Designing a minibinder against a cyanobacterial COQ10 START domain protein

The starting design was a helical minibinder of 87 residues, set against a cyanobacterial coenzyme Q-binding protein COQ10 START domain-containing protein.

Target sequence: MSRLSRQVQPAEAYLGKLTPADWATLAKRDVLVKGGKGQYGIMAATPVSHAMAWDVLTDYDNFYQFLPTVVKSRVVEIDGDRTVVEQIDRRRILLTTMESTVLTENLELDGQQISFRLLKGNLEYMYGHWRIDTATLAPGTEPVRLLSQQVRAEADVGPFKSMFYNLFEAGLVDTIKALRGEMERRATSLNL

Starting binder: MKSKREQYIEVLEEMEEFLKEVIEEGDEKKKELLEDVELFLDYFKNGKEIPEKALYLLPMFIDSFKGEDNSEAFKKFIEKFIKILEQ

Modelled complex:
Amino acid sequence: MSRLSRQVQPAEAYLGKLTPADWATLAKRDVLVKGGKGQYGIMAATPVSHAMAWDVLTDYDNFYQFLPTVVKSRVVEIDGDRTVVEQIDRRRILLTTMESTVLTENLELDGQQISFRLLKGNLEYMYGHWRIDTATLAPGTEPVRLLSQQVRAEADVGPFKSMFYNLFEAGLVDTIKALRGEMERRATSLNL
Amino acid sequence: MKSKREQYIEVLEEMEEFLKEVIEEGDEKKKELLEDVELFLDYFKNGKEIPEKALYLLPMFIDSFKGEDNSEAFKKFIEKFIKILEQ
């Protein structure tokens, strides 16, 4: 797959597709999950400022401090809005230690979107984007930030793809929850 | 003494029997889990090699049993797999 796109879609393209049930899910502070089989859209609401959400989402060197399974993370290349990040994921499950090195390319666009793709890792491919949008969840309430990710991924696991898809989806949910948690932790710390 | 592979087969066969019973009793959600168990049984019984890139899926699959509604049976299955891994 070639170079990352530099286009940022308008907010209506994403927010206009949400059903009333989707908005209710977000209002309950639940993670909205759509898609499957390697193509996912996930979204969560958080009351933090846009600047706070962006700062956490781009804090690549510190991902190991708050993202699940990440034990090391560091920026290894910067070229304008393009950042290459090396990350080591490690899990210990049932006395088995599983570790992988992941290299991603990230393109930061307009302070609103991060387009990303896998350069090296244990997947055949992974690419997509994060974005931050602003919305009101219910009439008369203060606007919040909507943190969303769209991603495609595939692994060369033969007939075990269903298991991979379930694992990958759970990881997406855990990651967006961790990002939101860190955003809210930092926002609270700044006010205190 | 039984190999780890033979021990995995025995536990997976117990799981297969249990899941078939639960599904027959109406828990349709367990059909996907049964399919996964049968996939591993097919590979272990027939000497097929699980692709190297898929080997991590077995411990992840077993760990997922912690979230199942029939927790006592699945706790026993997890314990049996842990004993095999400790060898």

All residues named here with numbers above 90 belong to the target, and the rest to the binder. Binder helices 2 and 3 and their connecting loop surrounded V157, P159 and F160 in a target loop and reached M163, F164 and L167 in the following helix. Binder helices 3 and 4 also met I93, L94 and their neighbours, a region of strands and loop. Every structure and outcome below was computed, and none was confirmed by experiment. Each trial added mutations to the baseline, the best design up to that point.

Trial 1 combined E32→S, F40→W, P59→Y and M60→L. E32 had hydrogen-bonded to S162 and N166, F40 lay against F160 and M163, P59 met I93, and M60 met M98 and L167. Predicted binding worsened sharply. No reliable placement emerged, so new contacts could not be read. The larger rings at 40 and 59 may have crowded the interface.

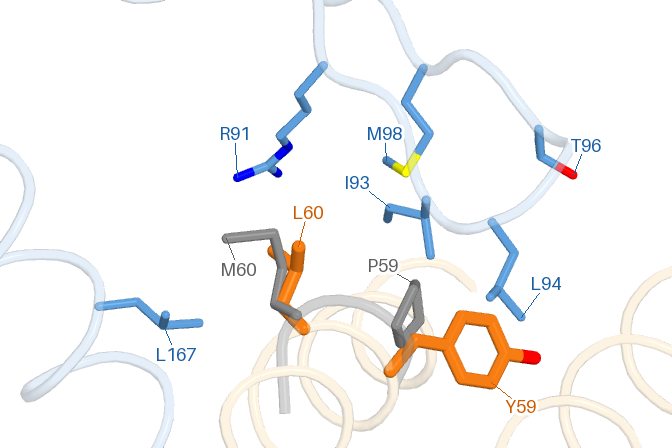
M60→L and P59→Y near I93, M98 and L167, with old side chains gray, new ones orange and target residues blue. Here and below, any dashes link polar atoms that lie close in one sampled model; the text follows the consensus of the predictions, so the two can differ.

Trial 2 made F40→Y, A54→V and L57→I. Like F40, both A54 and L57 touched F160; they also met V157, and L57 reached F164. Relative to the baseline, the variant was predicted to bind far worse, and its position was uncertain. Valine and isoleucine branch close to the backbone, which may suit this snug stretch of helix poorly.

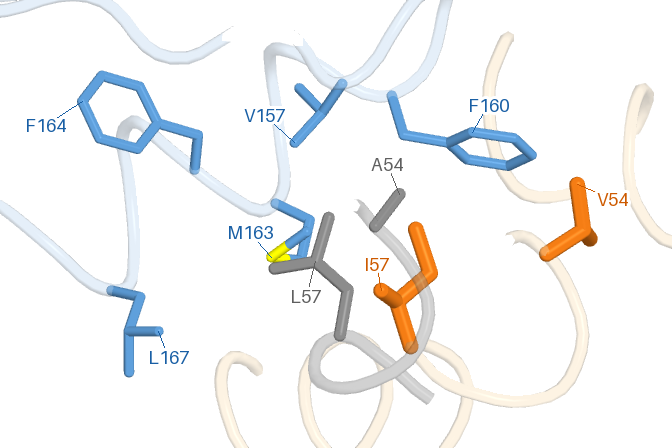
L57→I and A54→V beside V157, F160 and F164.

Trial 3 introduced E21→K, L39→Q and M60→I. E21 had no lasting target contact, L39 rested on P159 and F160, and M60 on M98 and L167. The variant ranked lower for predicted binding. K21 stayed off the target, I60 met I93 and L167, and Q39 only grazed P159. The E32–N166 hydrogen bond and a K53–D156 salt bridge disappeared. Polar glutamine plausibly covered the nonpolar loop less well than leucine.

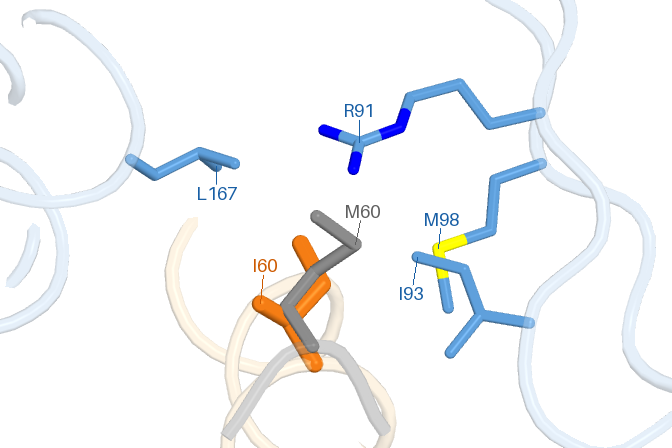
M60→I among R91, I93, M98 and L167.

Trial 4 brought I50→N, Y56→H, L57→R and I82→V. I50 had touched F160, Y56 skimmed M98 and F164, L57 met V157, F160 and F164, and I82 met L94. Modelled binding appeared greatly diminished, with no dependable arrangement of the complex. Putting polar asparagine and charged arginine against F160 was a likely cost.

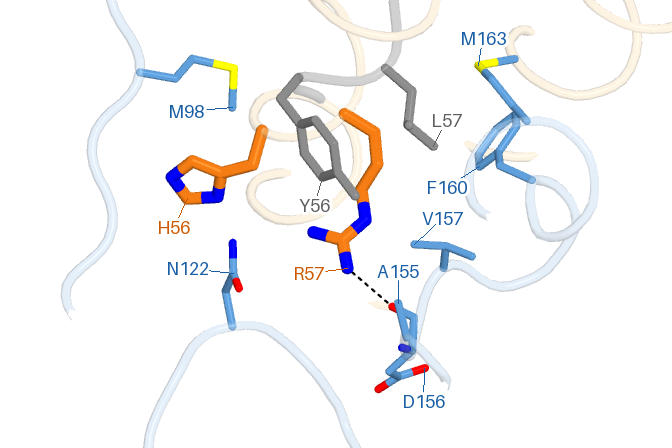
L57→R and Y56→H near M98, V157 and F160.

Trial 5 paired L57→V, at the contact with V157, F160 and F164, with E86→K, where glutamate lay against L95. Predicted binding worsened. K86 still met L95, but V57 no longer reached F164, and I50 and P51 lost F160. Valine was probably too short, and a new Y56–N122 hydrogen bond did not compensate.

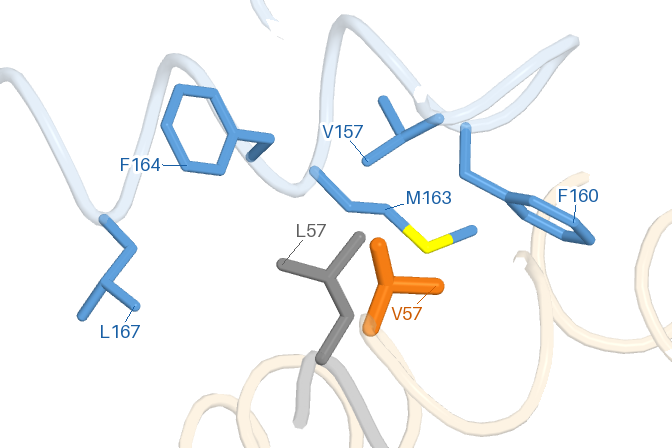
L57→V facing V157, F160 and F164.

Trial 6 made E32→L, F40→L, P51→Y and D63→Q. E32 had bonded to S162 and N166, F40 and P51 flanked F160, and D63 touched I93. The variant was expected to bind far worse than the baseline. It could not be placed with confidence, perhaps because two residues around F160 changed shape at once.

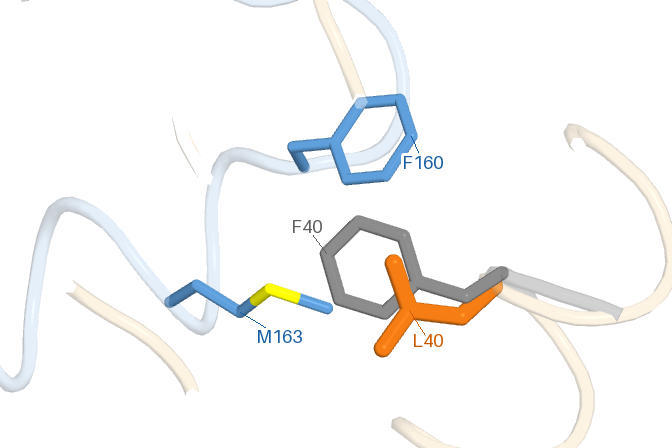
F40→L near F160 and M163, with the variant laid onto the earlier design's pose.

Trial 7 joined F40→H and A54→D. Both original residues touched F160, with F40 also on M163 and A54 on V157. The variant ranked far lower for predicted binding and found no convincing position. Burying polar groups without partners is costly, so aspartate in particular probably clashed with this oily patch.

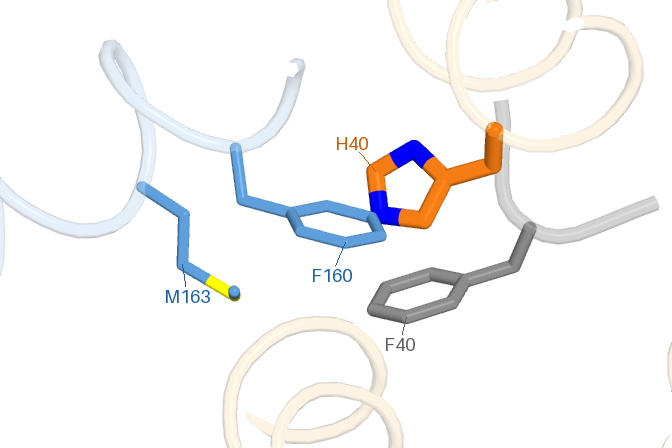
F40→H beside F160 and M163.

Trial 8 combined F61→Y and E86→N in helices 3 and 4. F61 had made no steady contact, while E86 touched L95. Modelled binding appeared greatly enhanced, and both mutations entered the baseline. Y61 lay along M163, N166 and L167 and hydrogen-bonded to N166, whereas N86 only brushed T96. L58 gained M163 and K75 gained L94, while L57 left V157 and F160 and the K53 salt bridge broke. Tyrosine's hydroxyl plausibly anchored this adjusted fit, though it was not tested alone.

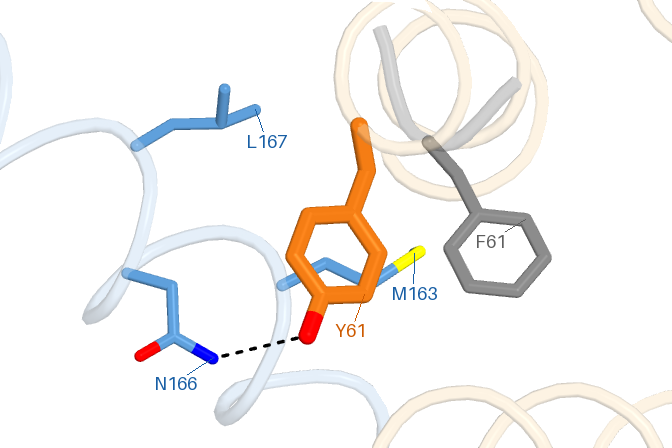
F61→Y beside M163, N166 and L167.

Trial 9 made D36→L, L39→Y and Y61→F. D36 had met M163, L39 covered P159 and F160, and Y61 held the new bond to N166. Predicted binding fell steeply, leaving no trustworthy pose. Phenylalanine cannot make that bond, but the added bulk in helix 2 could also have been responsible.

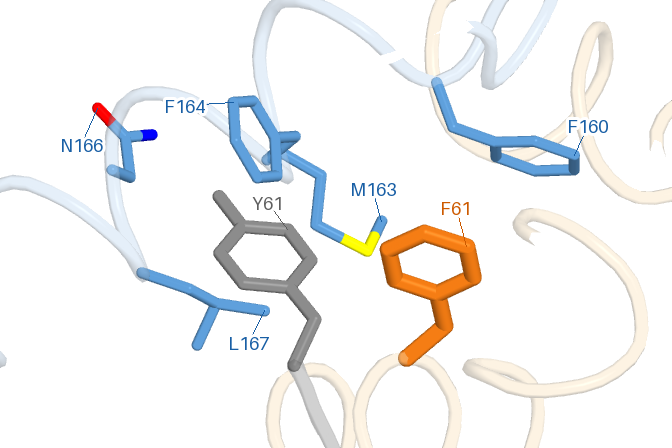
Y61→F near M163, N166 and L167.

Trial 10 introduced M60→I, F81→Y and I82→L. By now M60 touched R91, I93 and M98, I82 touched I93 and T96, and F81 had no stable contact. The variant was predicted to bind better and became the baseline. I60 kept methionine's partners and added L167, L82 kept its predecessor's, and Y81 stayed off the target. N86 gained a hydrogen bond to T96. Isoleucine may have helped bridge the target's strands and helix. It had also appeared in trial 3, so its value may depend on the accompanying residues.

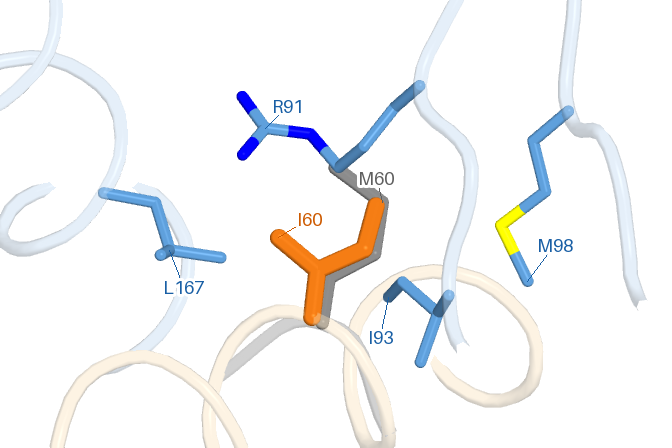
M60→I between R91, I93, M98 and L167.

Trial 11 made E32→P, I50→V and I62→M. E32 bonded to N166, I50 touched F160, and I62 no longer engaged the target. The variant ranked about equally for predicted binding, and the baseline stood. P32 only grazed N166, V50 kept F160, and M62 found no partner. The hydrogen bond from position 32 seemed dispensable, perhaps because Y61 also served N166.

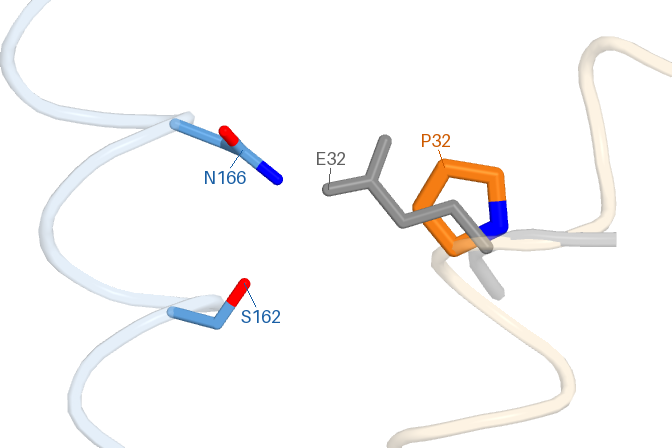
E32→P near S162 and N166.

Trial 12 brought L39→P, K53→R, L57→I and S64→R. L39 had covered P159 and F160, K53 met N122, L57 met M163, F164 and L167, and S64 skimmed L167. Modelled binding appeared diminished. R53 reached V157, and R64 met L167 and formed a salt bridge with D174. However, P39 scarcely reached F160, and I57 touched V157 and M163 while losing F164 and L167. The lost nonpolar contacts, and proline's strain on a helix, probably outweighed the new charge pair.

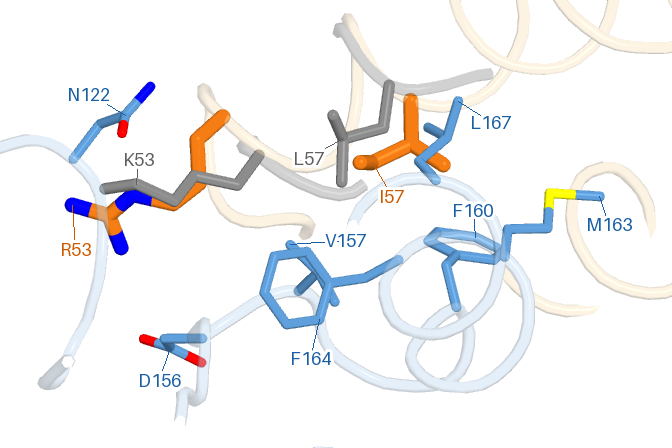
L57→I and K53→R near N122, V157, M163 and F164.

Trial 13 paired E24→S, away from the interface, with E32→P at the bond to N166. Predicted binding held about level, and neither was kept. S24 made no lasting contact and P32 again just brushed N166, further evidence that this bond mattered little.

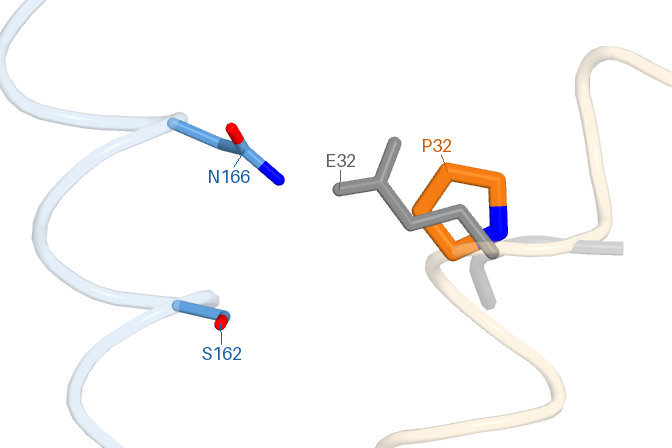
E32→P beside S162 and N166.

Trial 14 made E32→Q, D36→T, K53→L and Y56→E. E32 bonded to N166 and K53 touched N122, while D36 and Y56 only skimmed S162 and M98, respectively. The variant was expected to bind better than the baseline, and all four mutations were carried forward. T36 settled against M163 and L53 against V157, while P51 traded F160 for D156. Q32 made only faint contact with N166, as did E56 with M98. Replacing charges with side chains offering nonpolar surface at 36 and 53 was a plausible source of the gain.

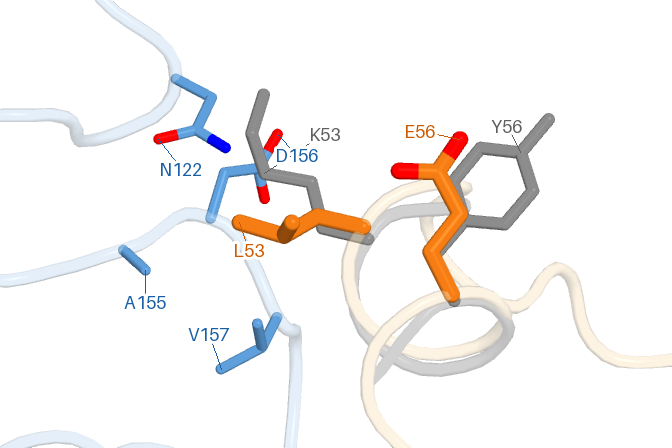
K53→L and Y56→E near N122, D156 and V157.

Trial 15 combined L39→H, A54→F and E79→M. L39 lay on P159 and F160, A54 on V157 and F160, and E79 on L94. The variant ranked far lower for predicted binding, and its placement was unresolved. A phenyl ring probably could not fit where alanine's methyl group had sat.

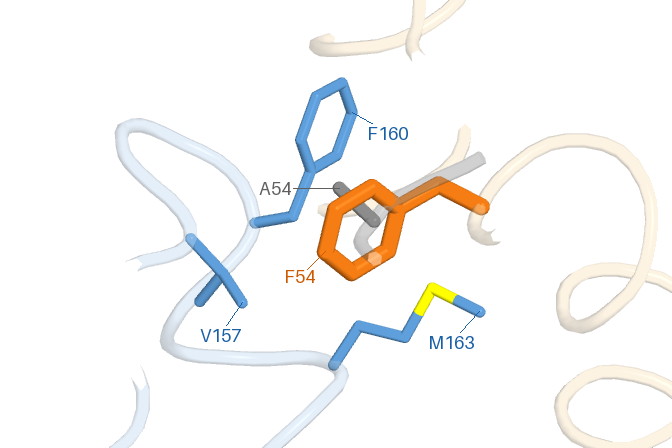
A54→F facing V157, F160 and M163.

Trial 16 introduced I50→H, L53→G and L58→F, whose original residues touched F160, V157 and M163, respectively. Modelled binding appeared greatly diminished. H50 and F58 kept those partners and Q32 gained a bond to N166, but G53 hardly reached V157 and P51 lost D156. Glycine removes a side chain and can loosen a helix, though the contacts explained so large a drop only partly.

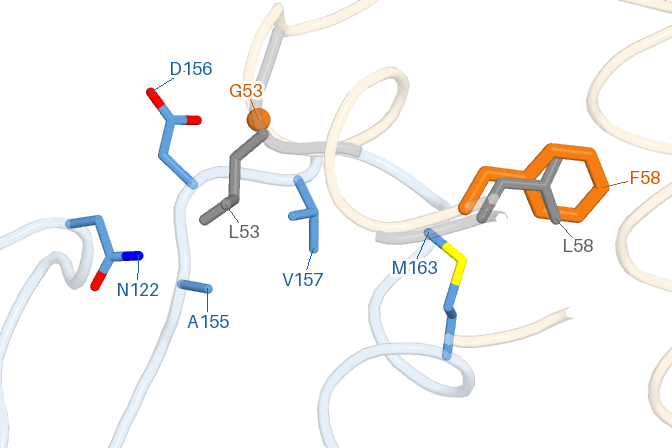
L53→G and L58→F near V157 and M163.

Trial 17 made L39→I, I50→F, L58→V and K75→R. L39 had met P159 and F160, I50 met F160, L58 met M163, and K75 met L94. Predicted binding worsened greatly. The binder shifted, leaving I39, F50 and R75 without steady partners and V58 on F160. E56 gained a salt bridge with R91, but T36 and F40 lost M163. Even nonpolar replacements apparently upset the fit when their shapes differed.

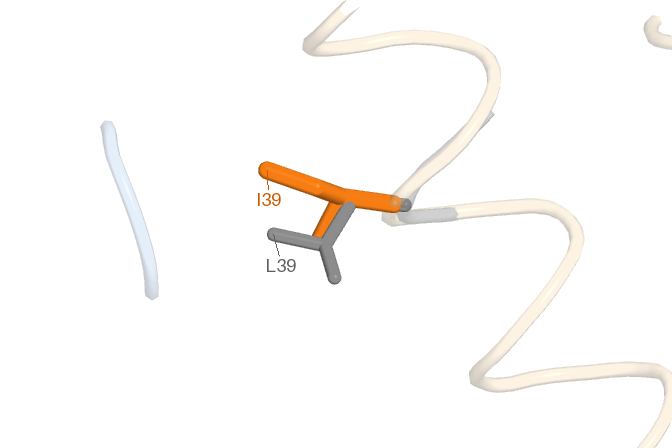
L39→I with the old binder laid onto the new pose, and no target residue close enough to be drawn.

The best design was the one from trial 14, which also carried the mutations of trials 8 and 10. Its interface was modelled with confidence, and it was predicted to bind far better than the start.

Final binder: MKSKREQYIEVLEEMEEFLKEVIEEGDEKKKQLLETVELFLDYFKNGKEIPELALELLPIYIDSFKGEDNSEAFKKFIEKYLKILNQ

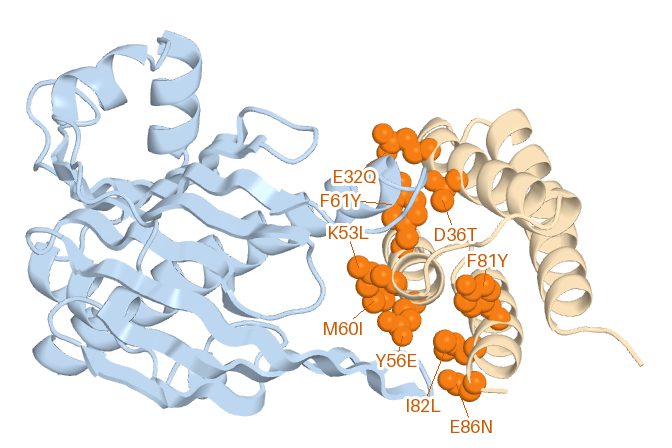
The whole final complex, with the target pale blue, the binder pale orange and side chains that differ from the start as orange spheres.

The predictions favor a close nonpolar fit around the target's V157, P159 and F160, supplied by binder L39, F40, Y43, I50, P51, L53 and a small A54. Along the target helix, they favor leucines at 57 and 58, threonine at 36, and a tyrosine at 61 that covers M163 and L167 while bonding to N166. On the other side, they favor aliphatic I60 and L82 against I93, the K75, I78 and E79 side chains against L94, and a short polar N86 bonding to T96. Position 32 was tolerant.

Every variant that changed 39, 40, 54 or 57 fared worse, although no mutation was tested alone. The predictions therefore argue against charge or extra bulk beside F160, against shortening or reshaping the leucines at 39 and 57, and against trading nonpolar contact for a salt bridge.